The target was the proteinase inhibitor I42 chagasin domain-containing protein from Angustibacter sp. Root456.

Target sequence, possibly a single domain: MVISLEETPTTGYQWEVADAPQGVEVDDTRFEPPKSQAPGAAGRRVITVRATAVGEHHLHVQRRRAWEPAAAETLEVVVNAS

Starting antibody Fv, with heavy (HC) and light (LC) chains each numbered sequentially: VH: QVQLQESGAEVMKPGASVKISCKATGYTFTLGYMEWVKQRPGHGLEWIGEIGPKSGRTYYNEKFKGKATFTADTSSNTAYMQLSSLTSEDSAVYYCARSRDYIDYWGQGTTLTVSS VL: DIELTQSPATLSVTPGDSVSLSCRASQSIVYLLHWYQQKSHESPRLLIKYANQLFSGIPSRFSGSGSGTDFTLSINSVETEDFGMYFCQQTYSFPLTFGGGTKLEIK

Predicted starting complex, target first:
């Protein structure tokens, strides 16, 4: 499963996995460059995850600056595996 | 603390092969990429390519295809670069470097001297 | 391949001077440009990422600006430890490429 989120690294913010449950592994995270040439254009944070157990899993991702303890934004992502 | 420890300096004859190691400590080795960079004396930096240690996926600069081969051993947290068919043009300092979208930490460099 | 052209090749200054180093890309790389310092007999270190973000532990006298094709590294009040080589590098597309470098040397 691929999670794609808008990210503007020039602001210092980066999406990261905050909490991965048992049954989900994070295989990769990579920033894809903006398609727009505008200064400060947003690109995409691409997170590849894999279910390692059958069921419904709830993964949390957060948008945070490395020098700040609190996230500006948190999202829940549902990962299903049969 | 992120640390990349490269193997020691090598003196080799033309036509030989060499394998440079890069041991990673202080971070999750399987997350991110290991980059390899060449620097000749008095020259700039050339990107050789990268390896994803978990997937084993590699990308080589076309200039170094057939010259360089990357491997990684996740059990020892060590990345390797083999250089084949050595010539005097391969005499350089070789760096491993960790990246997560950009290089943030570098090894100390491995000096390779190829002389007849 | 994206070519990065750094200028000047050599910059001779006295400690306390303020300087600007140029990096020009052969095509737009938006802001995916990073700056490295390499002192004599050392490996490179990251100074600035994404054109203008100071890396952790780097002195605030370093700053970066630019977007698209034209980028600048500025050093406000050069310190004696700042002498060495400066490289730009792009991560917009493979192959990753470095500029040829600017040598910052004592006048």

All structures and binding outcomes described here were predicted computationally, and none was measured.

The first candidate, LC S28G in CDR-L1, was favored by the calculation. Serine had hydrogen-bonded to target Gln37, which glycine only grazed, but the backbone of LC Val30 now bonded to that glutamine instead. LC Val30 also settled against target Pro34. Removing the side chain may have let the loop sit more comfortably, and this design became the parent sequence.

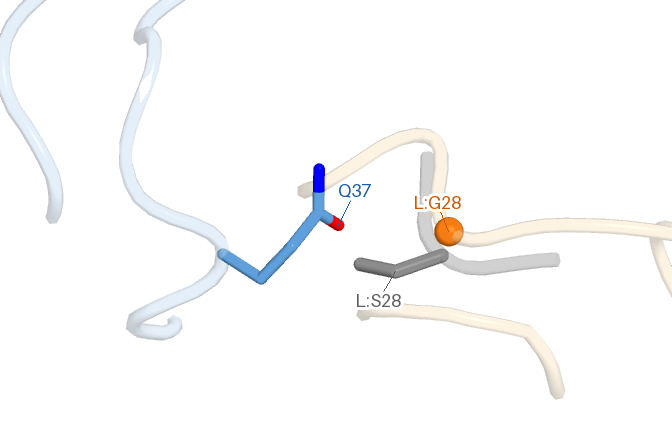
LC S28G beside target Gln37, with the old side chain in gray, the new in orange and target residues in blue. The close-ups each come from a single predicted structure, whose polar contacts are dashed; the discussion ignores those that don't recur across predictions.

HC R57K in CDR-H2 left predicted stability essentially unchanged and was not kept. Arginine had only brushed target Asp28, and lysine made no lasting contact, so there was apparently little to lose.

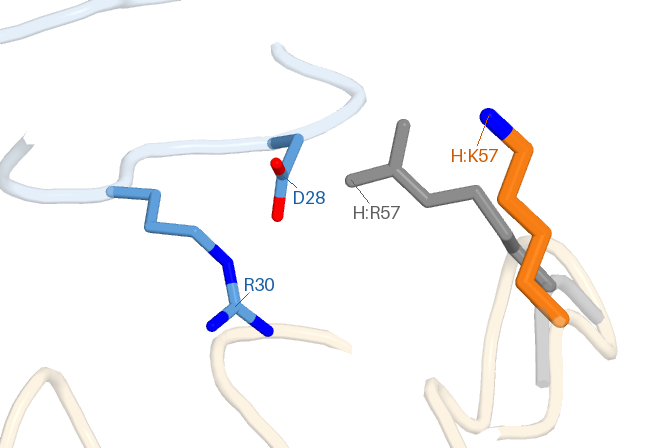
HC R57K with target Asp28 and Arg30.

LC G28R was predicted to destabilize the complex and was dropped. Arginine lay against target Gln37, making more contact than glycine had. The loop's freedom without a side chain was perhaps worth more than the added packing.

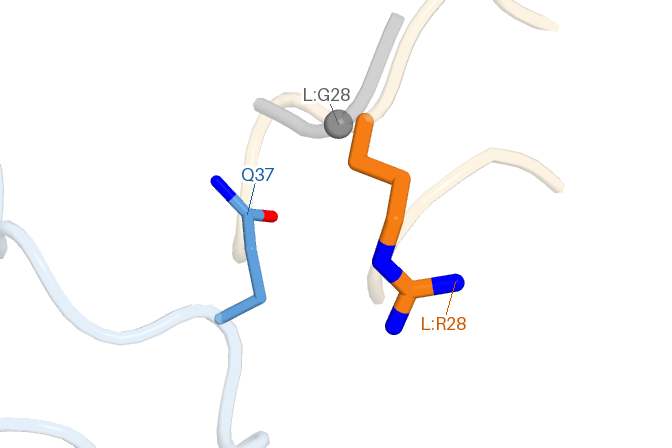
LC G28R next to target Gln37.

The calculation favored HC Y33F + LC Y50W, which became the parent sequence. In CDR-H1, phenylalanine gave up tyrosine's hydrogen bonds to target Asp28 and Arg30 but still rested against both. In CDR-L2, tryptophan kept the contact with target Pro9 and also reached target Phe31. Its larger ring plausibly suited that nonpolar patch, although neither mutation was tested alone.

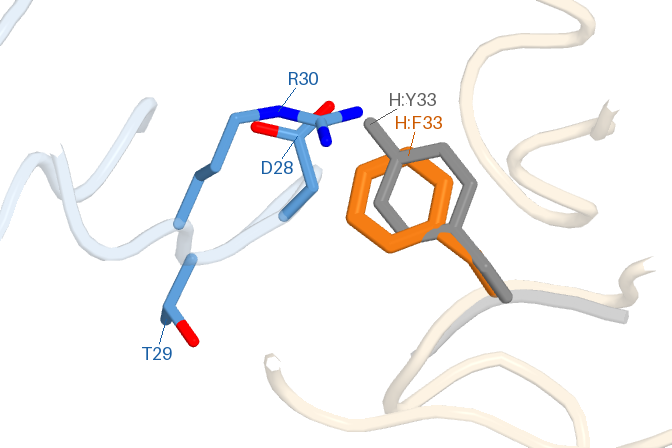
HC Y33F with target Asp28, Thr29 and Arg30.

HC E50L in CDR-H2 was strongly disfavored and was discarded. Glutamate had formed a salt bridge with target Arg30, whereas uncharged leucine found no stable partner. The disturbance seemed to spread, as HC Phe33 lost its packing against target Asp28 and Arg30, and HC Asp101 its packing against target Phe31.

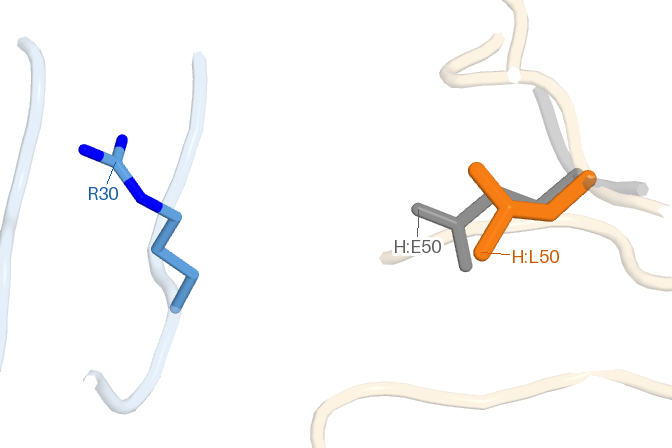
HC E50L beside target Arg30.

LC F94K in CDR-L3 was predicted to destabilize the complex, so phenylalanine stayed. Its ring had only skimmed target Arg30, but with lysine both that contact and the salt bridge from HC Glu50 to the same arginine disappeared. A new positive charge may have been unwelcome so near a basic residue.

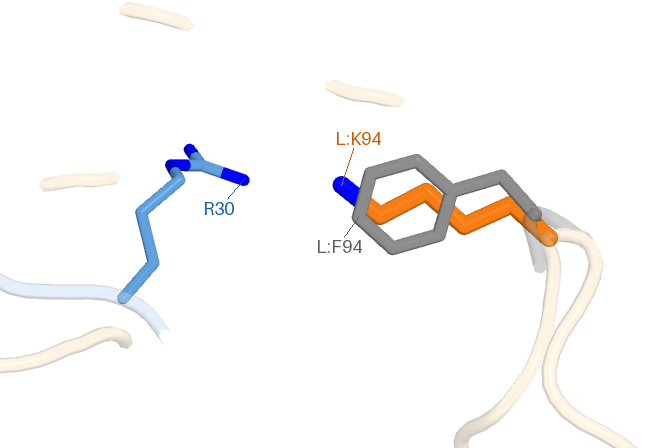
LC F94K near target Arg30.

The next candidate combined HC F33R + G52K + K54R + R100L and was predicted to stabilize the complex. HC Arg33 replaced aromatic packing with a salt bridge to target Asp28, and HC Lys52 bridged to the same aspartate from a previously idle position. At HC position 54, the salt bridge moved from target Glu25 to Asp27, though the like charge of target Arg50 remained close. In CDR-H3, Leu100 lightly touched target Thr29, where arginine had made no regular contact.

Elsewhere, HC Leu31 gained packing against target Asp28, as did LC Asn52 and Gln53 against target Thr10, while HC Glu50 lost its salt bridge. Matching the target's acidic patch with positive charges probably outweighed that loss, but no single mutation could be credited. All four entered the parent sequence.

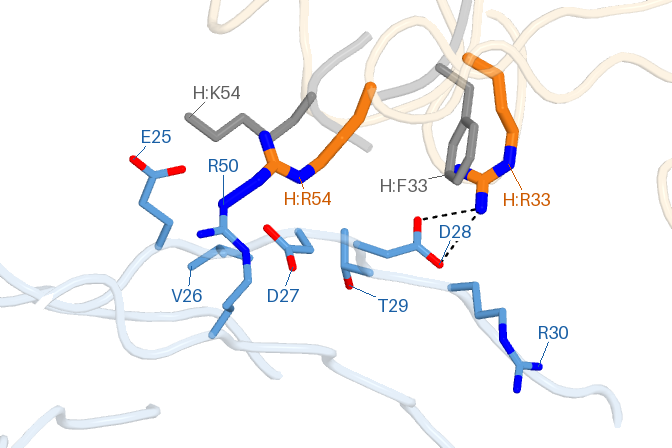
HC K54R and F33R with target Glu25, Asp27, Asp28, Arg30 and Arg50.

HC D101Q in CDR-H3 was heavily disfavored by the calculation and was rejected. Aspartate had made a salt bridge with target Arg45 and a hydrogen bond to the backbone of target Phe31. With glutamine, the antibody could not be placed reliably, suggesting that a longer, neutral side chain could not stand in for this acidic anchor.

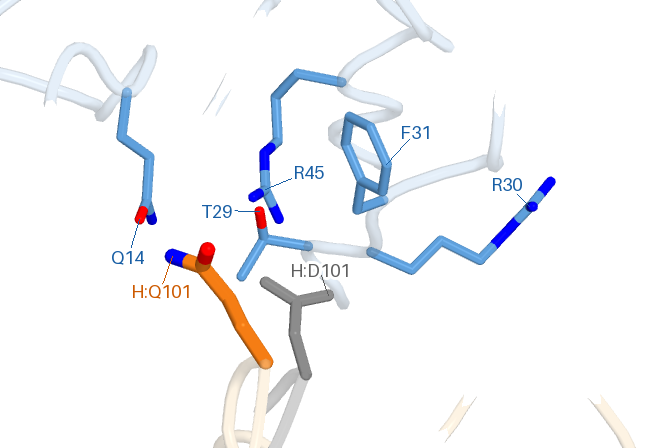
HC D101Q laid onto the parent's pose, with target Phe31 and Arg45 among the residues drawn.

HC R33D + LC Y31M was predicted to destabilize the complex greatly, and neither mutation was kept. HC Asp33 lost the salt bridge to target Asp28, which it would be expected to repel. In CDR-L1, Tyr31 had nestled among target Pro9, Thr10, Phe31, Pro34, Gly40 and Ala41, hydrogen-bonding to the Ala41 backbone, whereas methionine touched only Thr10. Either loss could have been costly.

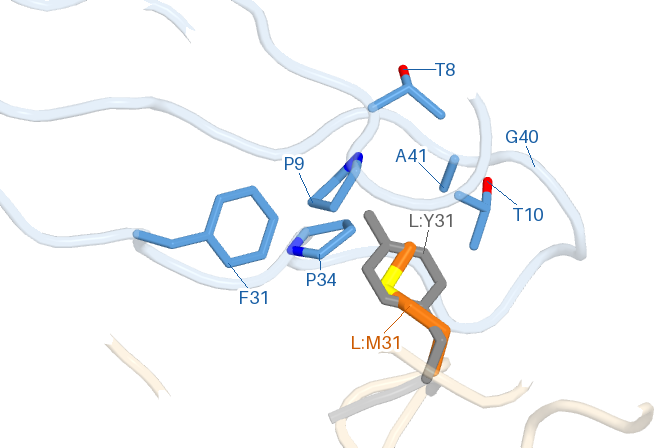
LC Y31M among target Pro9, Thr10, Phe31, Pro34, Gly40 and Ala41.

HC L100F + LC Y31F + LC N52F + LC Y92F was strongly disfavored and set aside. The phenylalanines at HC 100, LC 52 and LC 92 roughly preserved the old contacts with target Thr29, Thr10 and Pro33, respectively. LC Phe31, lacking a hydroxyl, lost the hydrogen bond to target Ala41 and the packing against target Gly40 and Ala41. That made the hydroxyl a reasonable suspect, though its effect was not isolated.

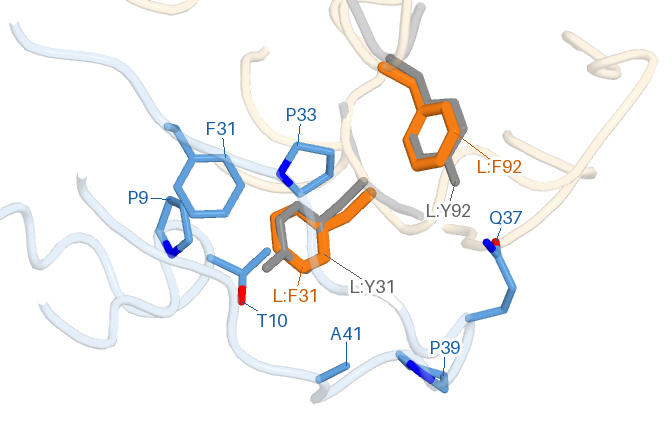
LC Y31F and Y92F with target Pro9, Thr10, Phe31, Pro33 and Ala41.

LC G28S + W50Y restored two starting residues and was disfavored, leaving the parent sequence intact. Serine regained its hydrogen bond to target Gln37, while LC Val30 lost both its backbone bond and its packing there. LC Tyr50 reached target Pro9 and Phe31 just as tryptophan had, so the contacts pointed tentatively to the serine.

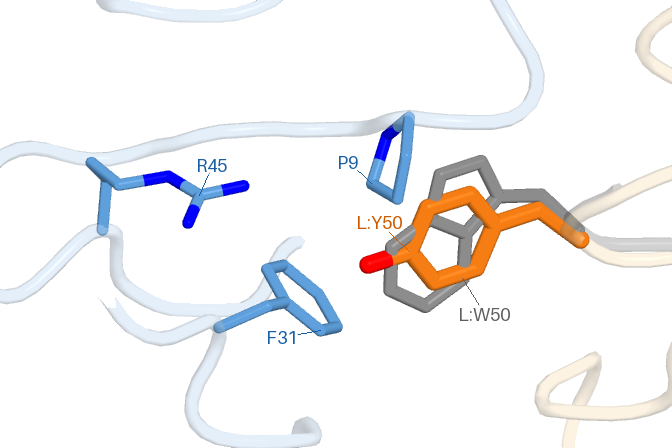
LC W50Y with target Pro9, Phe31 and Arg45.

For LC Y31F + W50N, the calculation predicted a large destabilization, and the pair was dropped. LC Phe31 again let go of target Gly40 and Ala41, while the small, polar LC Asn50 retained target Pro9 but lost target Phe31. Poorer coverage of this largely nonpolar surface was a likely cause, and both mutations may have contributed.

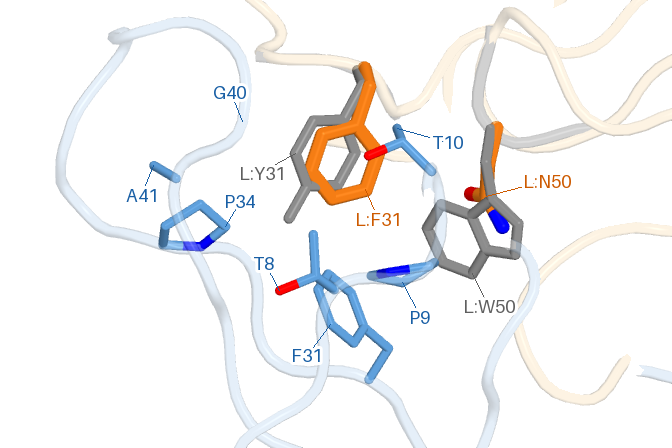
LC Y31F and W50N with target Pro9, Thr10, Phe31, Gly40 and Ala41.

The candidate HC D101Y + LC Y31T + LC W50L + LC Q53V was sharply disfavored and went no further. It removed the charge facing target Arg45, the aromatic rings against target Pro9 and Phe31, and the amide that bonded to the backbone of target Thr10 and Gly12. No trustworthy arrangement of the complex emerged, though the earlier HC D101Q result suggested that losing the aspartate could have been enough.

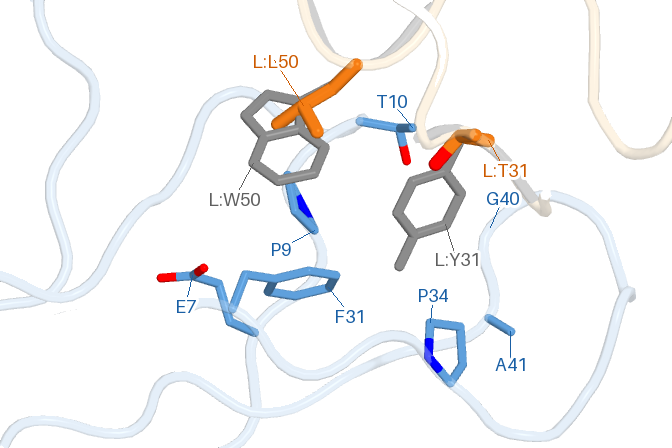
LC Y31T and W50L laid onto the parent's pose, near target Pro9, Thr10, Phe31 and Pro34.

LC G28D was predicted to destabilize the complex, so glycine remained. Aspartate leaned on target Gln37, but LC Val30 lost its hold on that residue, and the salt bridge from HC Arg33 to target Asp28 also vanished. Neutral, basic and acidic side chains had now all trailed glycine, implying a preference rooted in size or backbone shape more than charge.

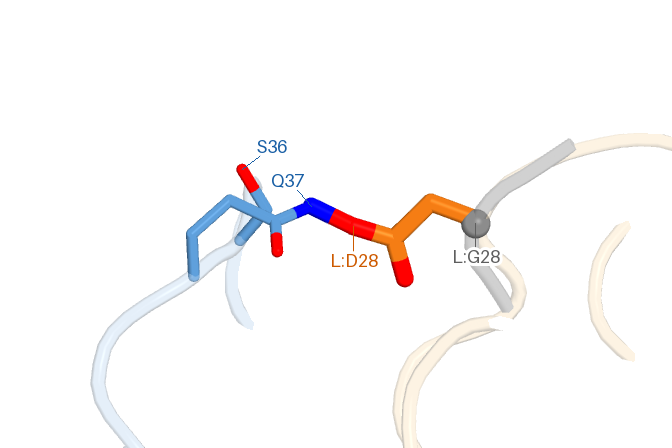
LC G28D beside target Ser36 and Gln37.

LC G28Q + Q53W was strongly disfavored by the calculation and was not adopted. LC Gln28 met target Gln37, and LC Val30 again lost its contacts there. In CDR-L2, Trp53 lay against target Thr11, Gly12 and Trp67 but gave up glutamine's hydrogen bonds to the target backbone. The new packing apparently could not repay the combined losses.

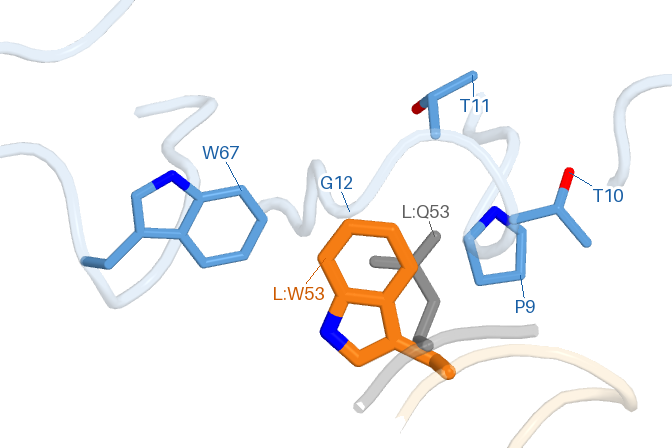
LC Q53W with target Pro9, Thr10, Thr11, Gly12 and Trp67.

LC L32I in CDR-L1 was about neutral in the calculation, and the parent sequence kept leucine. Both isomers sat against target Phe31 and Pro33, so this hydrophobic contact seemed to tolerate a change in branching.

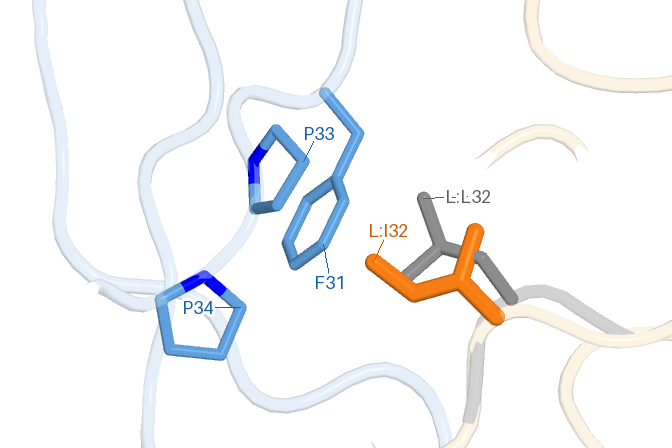
LC L32I with target Phe31, Pro33 and Pro34.

HC L100T + LC I29Q + LC N52L + LC Q53S was predicted to destabilize the complex severely and was rejected. HC Leu100 and LC Ile29 had made only glancing contact with target Thr29 and Gln37, respectively, while LC Asn52 and Gln53 had both engaged target Thr10. Serine may have been too short to replace glutamine's hydrogen bonds, but without a dependable model of the complex, the contacts could not settle the cause.

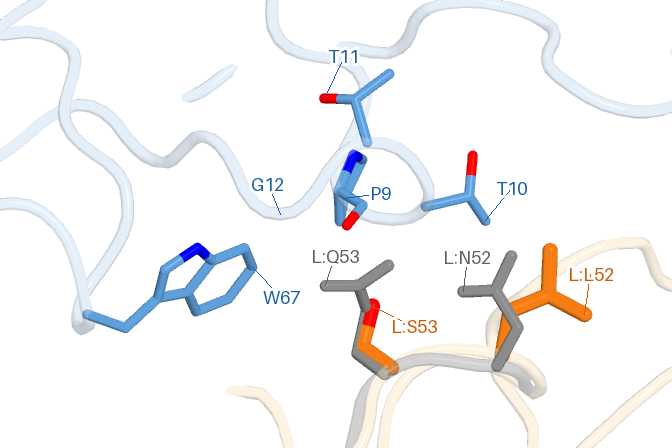
LC Q53S and N52L laid onto the parent's pose, with target Pro9 through Gly12 and Trp67.

The best design overall carried HC Y33R + G52K + K54R + R100L and LC S28G + Y50W, and the calculation strongly favored it over the starting antibody.

Final sequence: VH: QVQLQESGAEVMKPGASVKISCKATGYTFTLGRMEWVKQRPGHGLEWIGEIKPRSGRTYYNEKFKGKATFTADTSSNTAYMQLSSLTSEDSAVYYCARSLDYIDYWGQGTTLTVSS VL: DIELTQSPATLSVTPGDSVSLSCRASQGIVYLLHWYQQKSHESPRLLIKWANQLFSGIPSRFSGSGSGTDFTLSINSVETEDFGMYFCQQTYSFPLTFGGGTKLEIK

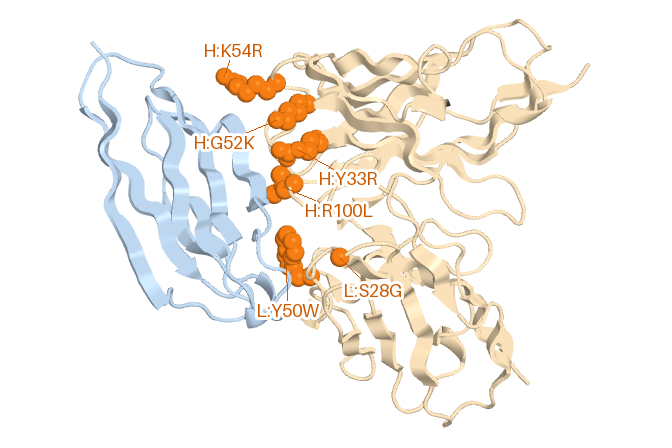
The whole final complex, with the target in pale blue, the binder in pale orange and side chains that differ from the start as orange spheres.

On the heavy chain, the predictions favored complementary charges: basic side chains at HC 33, 52 and 54, introduced as a group, facing target Asp27 and Asp28, and an aspartate at HC 101 facing target Arg45. On the light chain, they favored tyrosine at LC 31 and an aromatic ring at LC 50 over target Pro9 and Phe31, with leucine or isoleucine alongside at LC 32. They also preferred glycine at LC 28, near target Gln37, and designs that kept glutamine at LC 53 to bond with the target backbone.

The changes to avoid, by the same predictions, were adding a side chain at LC 28, neutralizing HC Asp101, and placing leucine at HC 50 or lysine at LC 94, near target Arg30. Every combination that replaced LC Tyr31 or Gln53 was also strongly disfavored, although neither residue was changed alone.